# Swapping residues in a nanobody against a RelE/ParE family toxin

The target is a type II toxin-antitoxin system RelE/ParE family toxin from Weeksellaceae.

Target sequence: MVEKIIWTTQAKNELFDILDYWKNRNKSTIYSQKLFQLIQNQINLIILFPEIGRKTNFEDVRVKIIKEYLLFYEVKDSNLYILTIKSSKQNPNKFRIK

Starting nanobody: QVQLQESGGGLVQPGGSLRLSCSASGSIIRDYSMGWYRQALGKQRELVANILPDGLEVYIDSVKGRFTISRDNAKNMVYLQMNSLKPEDTAVYFCNAQRRPGPLSSEIEDYWGQGTQVTVSS

Computed backbone of the complex, before any changes:
Amino acid sequence: MVEKIIWTTQAKNELFDILDYWKNRNKSTIYSQKLFQLIQNQINLIILFPEIGRKTNFEDVRVKIIKEYLLFYEVKDSNLYILTIKSSKQNPNKFRIK
Amino acid sequence: QVQLQESGGGLVQPGGSLRLSCSASGSIIRDYSMGWYRQALGKQRELVANILPDGLEVYIDSVKGRFTISRDNAKNMVYLQMNSLKPEDTAVYFCNAQRRPGPLSSEIEDYWGQGTQVTVSS
């Protein structure tokens, strides 16, 4: 059972960069707010079902697709680690996870 | 703080139905993910169903199509309608309320009721 959520510094920065990208592209925060809520809803689902994401080439790391983004996560010692958020146009097997 | 109280458990024959109720107090449940968990004797507690603040309903495979979770935010109530009950559904059923206080917070607010016994016996 997940008891805590830990965002890596990388994942936090990536989230803010994604939200800023859409705000600047659309000249509005509307889609950024929608995407933010969608990401939070997916995290709530991962808390309920830690194994809902697909396995990756990295042991214990799973990926959940959210629109065009890949949310990489790991559950260890009842902690949910949000590791990184990448564009789905990138091959998940090619990026590095710390 | 949220206090949760379950009711509606009991003894029922296979194929029967029960409706569990969960009354919440101390805070309104609108922004909480509300869930039902169960624990059979000698087993770990497992998720049965959850209803998220946006109304999304989630079920484990073994109860899908037989159990329905619902919420009434105005009455601060959550329900579990259990149909077509099987002996394998025998357990103590717990109501749960979860909320993340902020979108990047490491903390999960997590509140539990005392549980209500459901027994399905042939």

Every structure and effect on binding described here comes from computation, not experiment.

## p.Leu104Gln + p.Ser106Arg

In the nanobody's CDR3 (numbering is sequential along each chain), Leu104 rests against toxin Trp7 and Phe16, while Ser106 forms a backbone-to-backbone hydrogen bond with toxin Ile5. The modelled interface deteriorates sharply, so the starting design remains the reference. The variant cannot be placed reliably. A polar glutamine may suit the aromatic patch poorly, but either swap could be responsible.

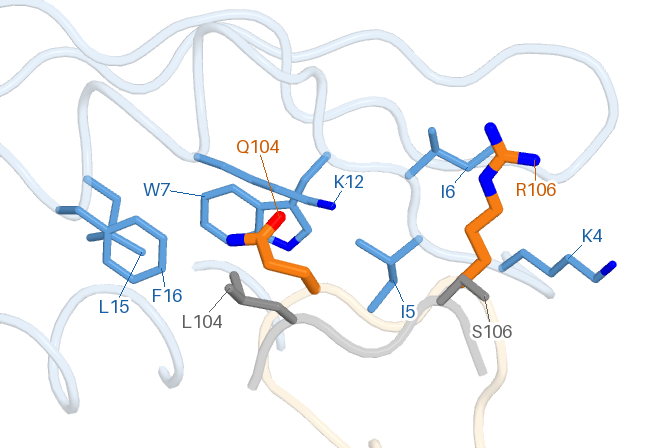
The p.Leu104Gln + p.Ser106Arg variant overlaid on the reference pose near toxin Ile5, Trp7 and Phe16, with old side chains gray, new ones orange and target residues blue. The close-ups each come from a single predicted structure, whose polar contacts are dashed; a bond that most other predictions lack is treated as absent in the text.

## p.Ser105Met + p.Ser106Tyr

Ser105 only grazes toxin Ile5, whose backbone pairs with Ser106. Enlarging both nanobody serines is expected to hurt badly. No dependable pose emerges, perhaps because this stretch of loop has little room for bulk beside the toxin strand.

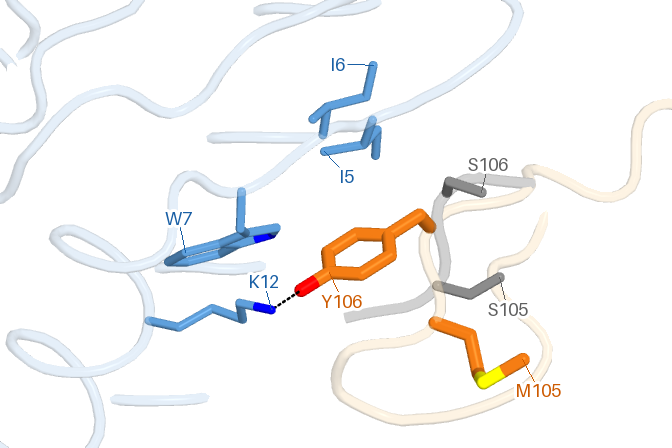
The p.Ser105Met + p.Ser106Tyr swaps beside toxin Ile5, Ile6, Trp7 and Lys12.

## p.Ser33Ile

Ser33, in CDR1, has no consistent contact with the toxin. Isoleucine here is predicted to be very damaging, and the binding mode becomes uncertain. No lost contact at this position explains the result.

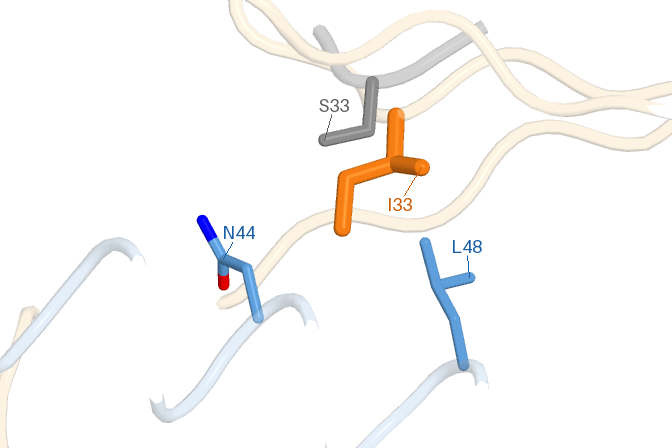
The p.Ser33Ile swap near toxin Asn44 and Leu48.

## p.Pro103Leu + p.Leu104Phe

In CDR3, Pro103 lies against toxin Phe36 and Gln40, and Leu104 against Trp7 and Phe16. The pair is predicted to be tolerated, with no real gain, and is not kept.

Leu103 retains proline's partners and adds packing and a backbone hydrogen bond to toxin Trp7. Phe104 extends to toxin Lys12 and Leu15. However, nanobody Arg100 loses its bond to the toxin's Gln40 side chain, which may offset these additions.

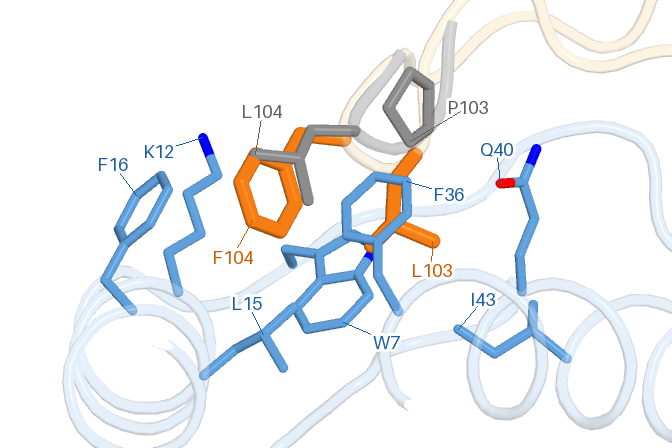
The p.Pro103Leu + p.Leu104Phe swaps among toxin Trp7, Phe16, Phe36 and Gln40.

## p.Leu52Ser + p.Ser106Tyr

Leu52 of CDR2 brushes toxin Asn41, Asn44 and Leu48, and Ser106 supplies the backbone bond to toxin Ile5. The modelled interface deteriorates. Without a trustworthy pose the cause is unclear, although Tyr106 now appears in two unfavorable variants.

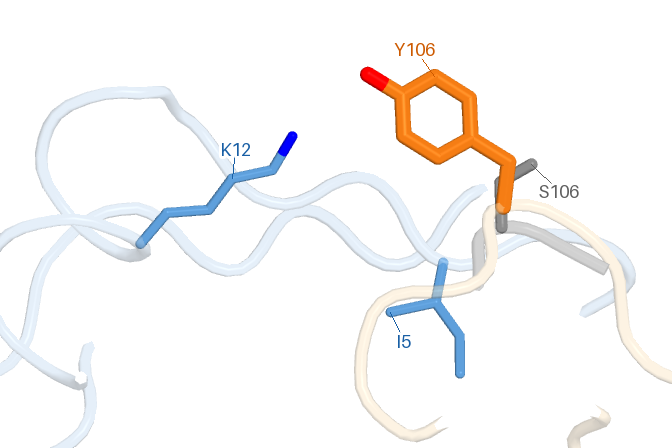
The p.Ser106Tyr swap with toxin Ile5 and Lys12.

## p.Asn50Asp + p.Ser106Ala + p.Ile108Arg

Asn50 in CDR2 touches toxin Leu48. In CDR3, Ser106 pairs with toxin Ile5, and Ile108 nestles among Val2, Glu3, Ile5 and Ile47. Together these swaps are expected to hurt severely, leaving no convincing placement. Two put charges against largely nonpolar surfaces, where shedding water is plausibly costly.

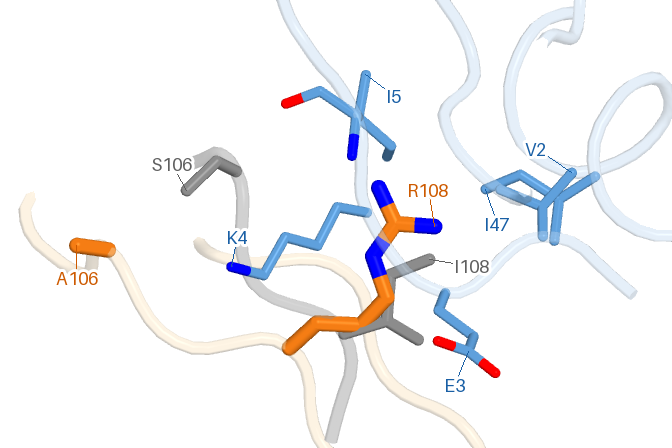
The p.Ser106Ala + p.Ile108Arg swaps overlaid on the reference pose near toxin Val2, Glu3, Ile5 and Ile47.

## p.Leu104Phe

This time Leu104, the partner of toxin Trp7 and Phe16, changes alone. The modelled interface improves, and this variant becomes the reference.

Phe104 keeps both partners and also reaches toxin Lys12 and Leu15, while nanobody Pro103 gains a backbone hydrogen bond to toxin Trp7. The larger ring probably fills the hydrophobic patch between strand and helix more completely. The comparison also suggests that p.Pro103Leu cancels this benefit in the earlier pair.

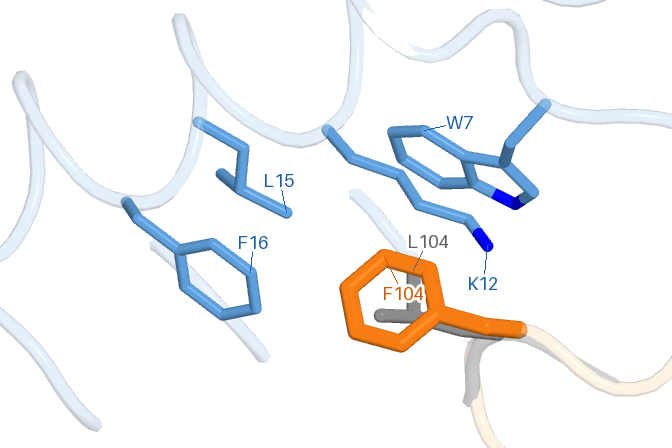
The p.Leu104Phe swap amid toxin Trp7, Lys12, Leu15 and Phe16.

## p.Ser105Phe + p.Glu107Asp

Both CDR3 residues make only glancing contact, Ser105 with toxin Ile5 and Glu107 with toxin Lys4. The combination is predicted to be damaging.

Asp107 forms a salt bridge with toxin Lys4, while Phe105 still hardly reaches Ile5. Surface salt bridges often contribute little, and this one may not compensate for a large ring left with almost nothing to cover.

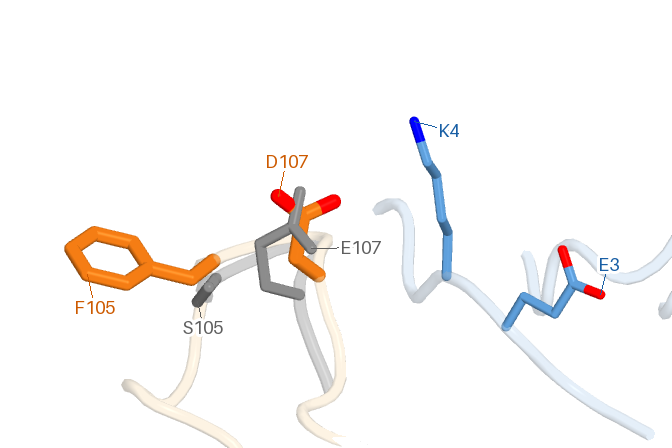
The p.Ser105Phe + p.Glu107Asp swaps near toxin Glu3 and Lys4.

## p.Asp54Ser + p.Leu56Gln

In CDR2, Asp54 hydrogen-bonds to toxin Asn41, and Leu56 leans on toxin Leu45. These swaps are expected to help, and both join Phe104 in the reference.

Ser54 preserves the bond to toxin Asn41, and Gln56 adds its own while still touching Leu45. Neutral polar groups may suit this amide better than a carboxylate and a leucine do, though neither swap is tested alone.

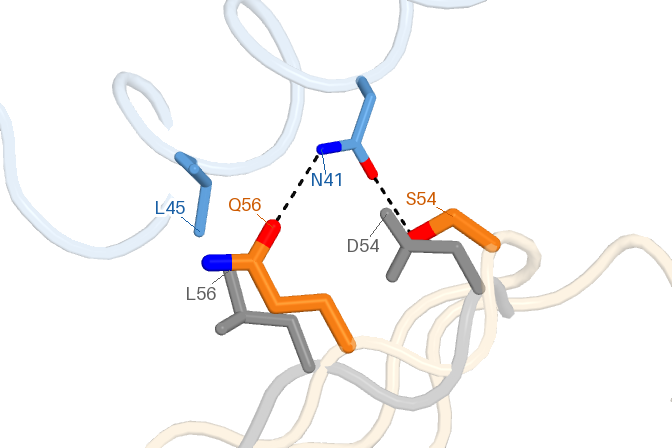
The p.Asp54Ser + p.Leu56Gln swaps beside toxin Asn41 and Leu45.

## p.Ser33Ile on the updated reference

Nanobody Ser33 now just reaches toxin Asn44. With isoleucine, the modelled interface deteriorates. Ile33 does settle against toxin Asn44 and Leu48, so the contacts alone do not explain the loss. Its branched side chain may crowd the helix.

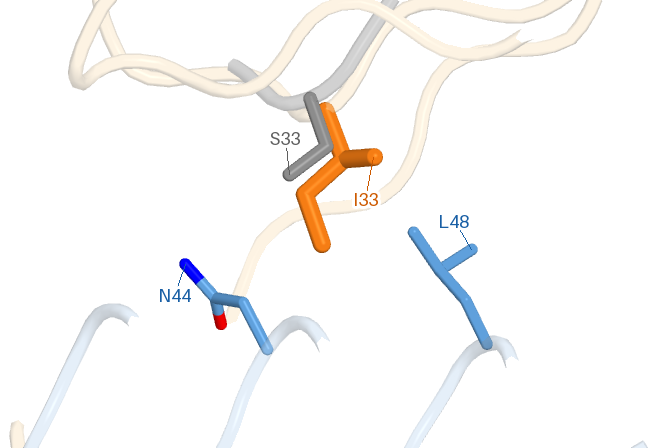
The p.Ser33Ile swap alongside toxin Asn44 and Leu48.

## p.Arg100Gln + p.Ser106Gly + p.Ile108Leu

Arg100 of CDR3 lies across toxin Ile5, Ile43 and Ile47, and hydrogen-bonds to Asn44 and to both the backbone and side chain of Gln40. Nanobody Ser106 pairs with toxin Ile5, and Ile108 contacts toxin Val2, Glu3, Ile5 and Ile47. The triple swap is predicted to be advantageous and becomes the reference.

Gln100 keeps arginine's hydrogen bonds without its charge, and Gly106 keeps the backbone pairing. Leu108 packs against only toxin Glu3 and Ile47 but adds a backbone-to-backbone bond with Glu3. Nanobody Pro101 now touches toxin Ile5, and Ser105 bonds to the toxin's Trp7 backbone, while Pro103 gives up its Trp7 bond and Phe36 contact. The loop may align better with the toxin strand, but no single swap can be credited.

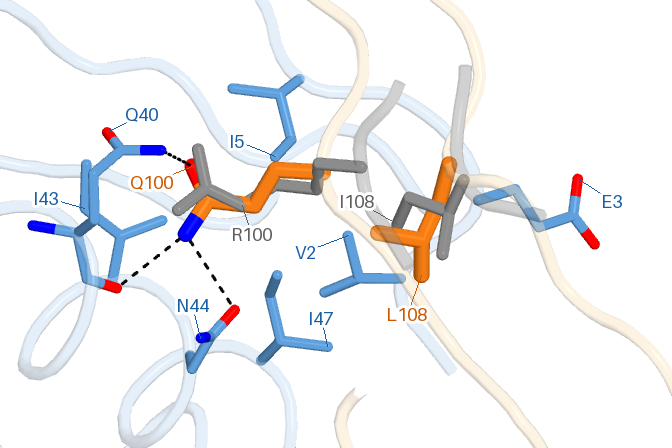
The p.Arg100Gln + p.Ile108Leu swaps with toxin Glu3, Ile5, Gln40, Asn44 and Ile47.

## p.Leu52Val + p.Ser54Thr

In the current CDR2, Leu52 sits against toxin Asn44 and Leu45, and Ser54 bonds to toxin Asn41. This pair is expected to hurt. Thr54 keeps the bond and adds packing on Asn41, but the shorter Val52 only skims the helix, making lost reach the likelier cause.

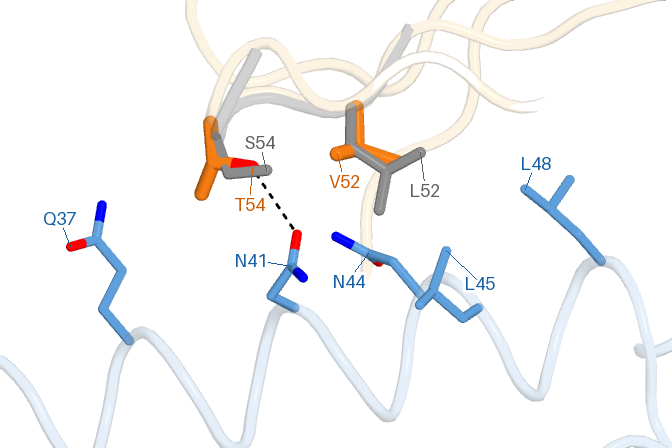
The p.Leu52Val + p.Ser54Thr swaps near toxin Asn41, Asn44 and Leu45.

## p.Ser33Tyr + p.Ser54Lys

Nanobody Ser33 grazes toxin Asn44, and Ser54 hydrogen-bonds to toxin Asn41. Replacing both is predicted to be highly damaging.

Tyr33 bonds to toxin Asn41 and presses against it and Asn44, but the nanobody shifts. Lys54 finds no stable partner, Leu52 loses its packing, and Gln56 loses its bond to toxin Asn41. The added bulk seems to displace CDR2 from the helix.

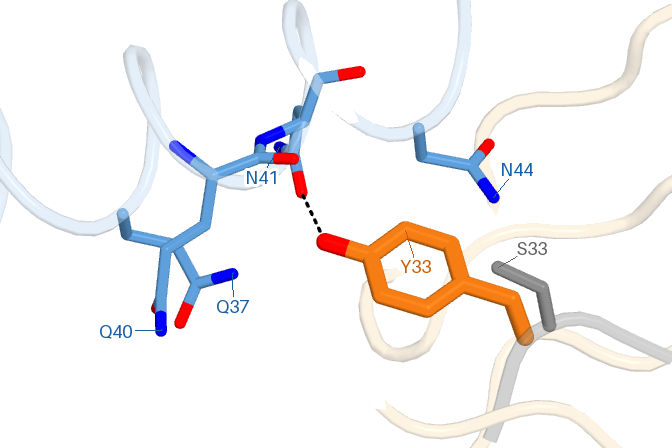
The p.Ser33Tyr swap with toxin Gln37, Gln40, Asn41 and Asn44.

## p.Ser33Gln + p.Gln98Leu + p.Gln100Arg

Ser33 lightly touches toxin Asn44, as CDR3's Gln98 does Ile47 and Leu48. Nanobody Gln100 contacts toxin Ile5 and Ile43 and bonds to Gln40 and Asn44. The modelled interface deteriorates.

Gln33 bonds to the toxin's Asn44 backbone and meets Leu48, Leu98 stays peripheral, and Arg100 keeps the hydrogen bonds while regaining toxin Ile47. Nanobody Pro103 gains contacts with toxin Phe36 and Gln40, but Pro101 leaves Ile5. The contacts reveal no clear culprit, though enlarging position 33 again accompanies a loss.

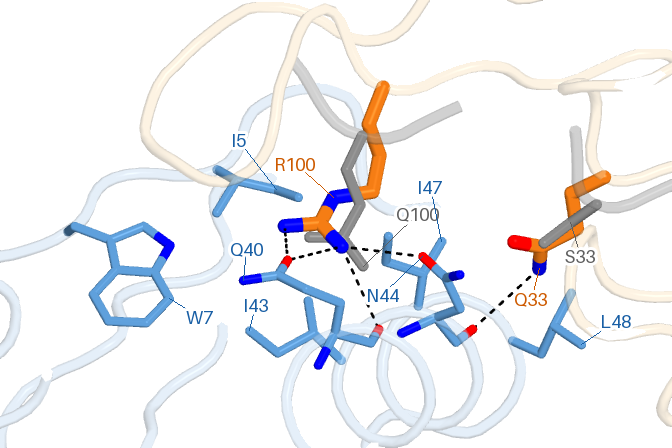
The p.Ser33Gln + p.Gln100Arg swaps among toxin Ile5, Gln40, Asn44 and Leu48.

## p.Leu52Phe + p.Phe104Ile

Nanobody Leu52 meets toxin Asn44 and Leu45, while Phe104 covers toxin Trp7, Lys12, Leu15 and Phe16. Changing both is expected to hurt greatly.

Ile104 gains toxin Phe36 and a backbone bond to Trp7 but abandons Leu15 and Phe16. Phe52 adds toxin Leu48, yet nanobody Ser54 and Gln56 lose their bonds to Asn41, and Gln100 its bond to the Gln40 side chain. An underfilled patch and a crowded CDR2 could both contribute.

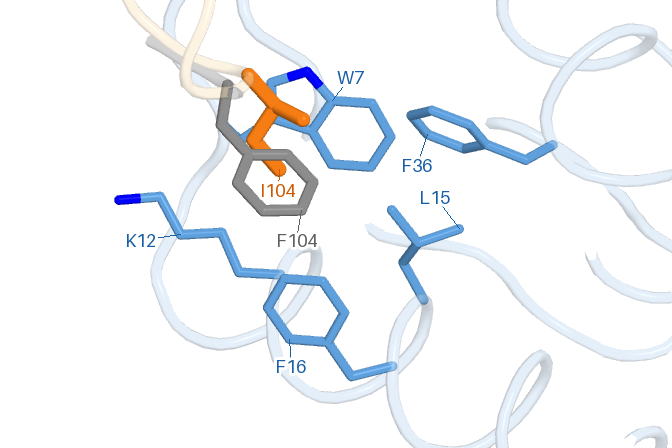
The p.Phe104Ile swap amid toxin Trp7, Lys12, Leu15, Phe16 and Phe36.

## p.Asn50Pro + p.Pro101Leu + p.Glu107Leu

On the nanobody, Asn50 rests on toxin Leu48, Pro101 on toxin Ile5, and Glu107 skims toxin Glu3 and Lys4. The modelled interface deteriorates steeply.

Pro50 contacts toxin Leu48 and Phe49, but Leu101 has no lasting partner and Leu107 remains marginal. Although nanobody Leu47 and Pro103 gain contacts, Gln100 loses toxin Ile43 and its bond to the Gln40 backbone, and Ser105 loses its bond to toxin Trp7. Adding one proline and removing another may distort the backbone that positions these residues.

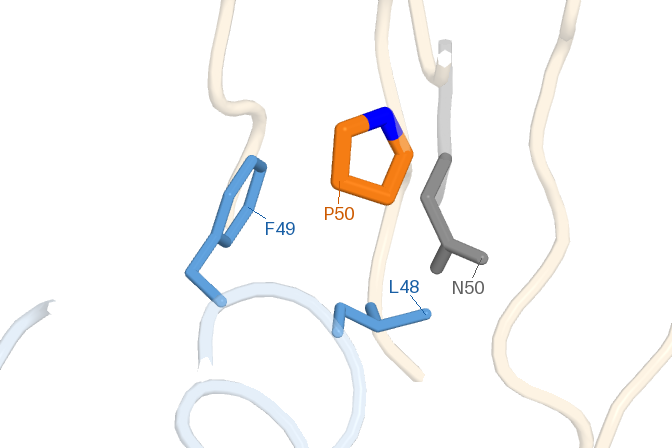
The p.Asn50Pro swap beside toxin Leu48 and Phe49.

## What the predictions favor

The best design carries p.Asp54Ser + p.Leu56Gln + p.Arg100Gln + p.Leu104Phe + p.Ser106Gly + p.Ile108Leu. Its interface is confidently modelled and predicted to be far better than the starting one.

Final nanobody: QVQLQESGGGLVQPGGSLRLSCSASGSIIRDYSMGWYRQALGKQRELVANILPSGQEVYIDSVKGRFTISRDNAKNMVYLQMNSLKPEDTAVYFCNAQRQPGPFSGELEDYWGQGTQVTVSS

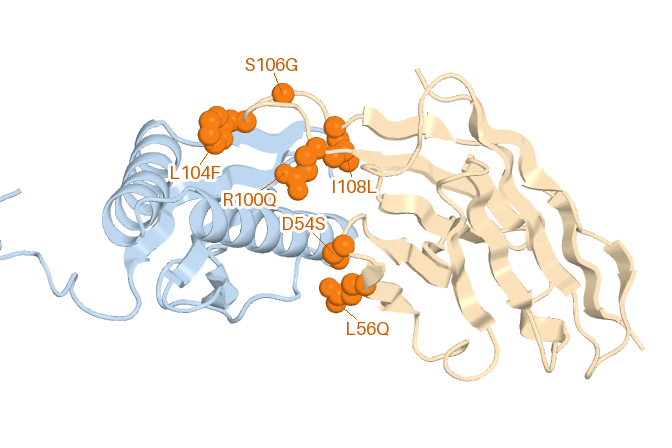
The whole final complex, with the toxin pale blue, the nanobody pale orange and side chains that differ from the start as orange spheres.

The predictions favor a CDR3 that pairs with the toxin strand through its backbone, with Gly106 opposite toxin Ile5 and a nonpolar Leu108 opposite Glu3. A small, polar Ser105 and Pro101 support this arrangement. The clearest single preference is an aromatic Phe104 in the toxin's Trp7, Lys12, Leu15 and Phe16 patch. Nanobody position 100 suits a long hydrogen-bonding side chain, here glutamine, reaching toxin Gln40 and Asn44.

In CDR2, the favored combination is a medium-sized Leu52 against the helix, with neutral, polar Ser54 and Gln56 at toxin Asn41. Nanobody Leu47, Asn50 and Val58 cover toxin Leu48 and Phe49, while framework Tyr37 and Trp112 meet toxin Met1.

The predictions argue against enlarging nanobody Ser33. With less certainty, since these swaps come in combinations, they also disfavor bulk at 105 and 106, charge at 50 and 108, resizing Leu52, and adding or removing interface prolines. Extra contacts are not enough, especially when they cost hydrogen bonds to toxin Gln40 and Asn41.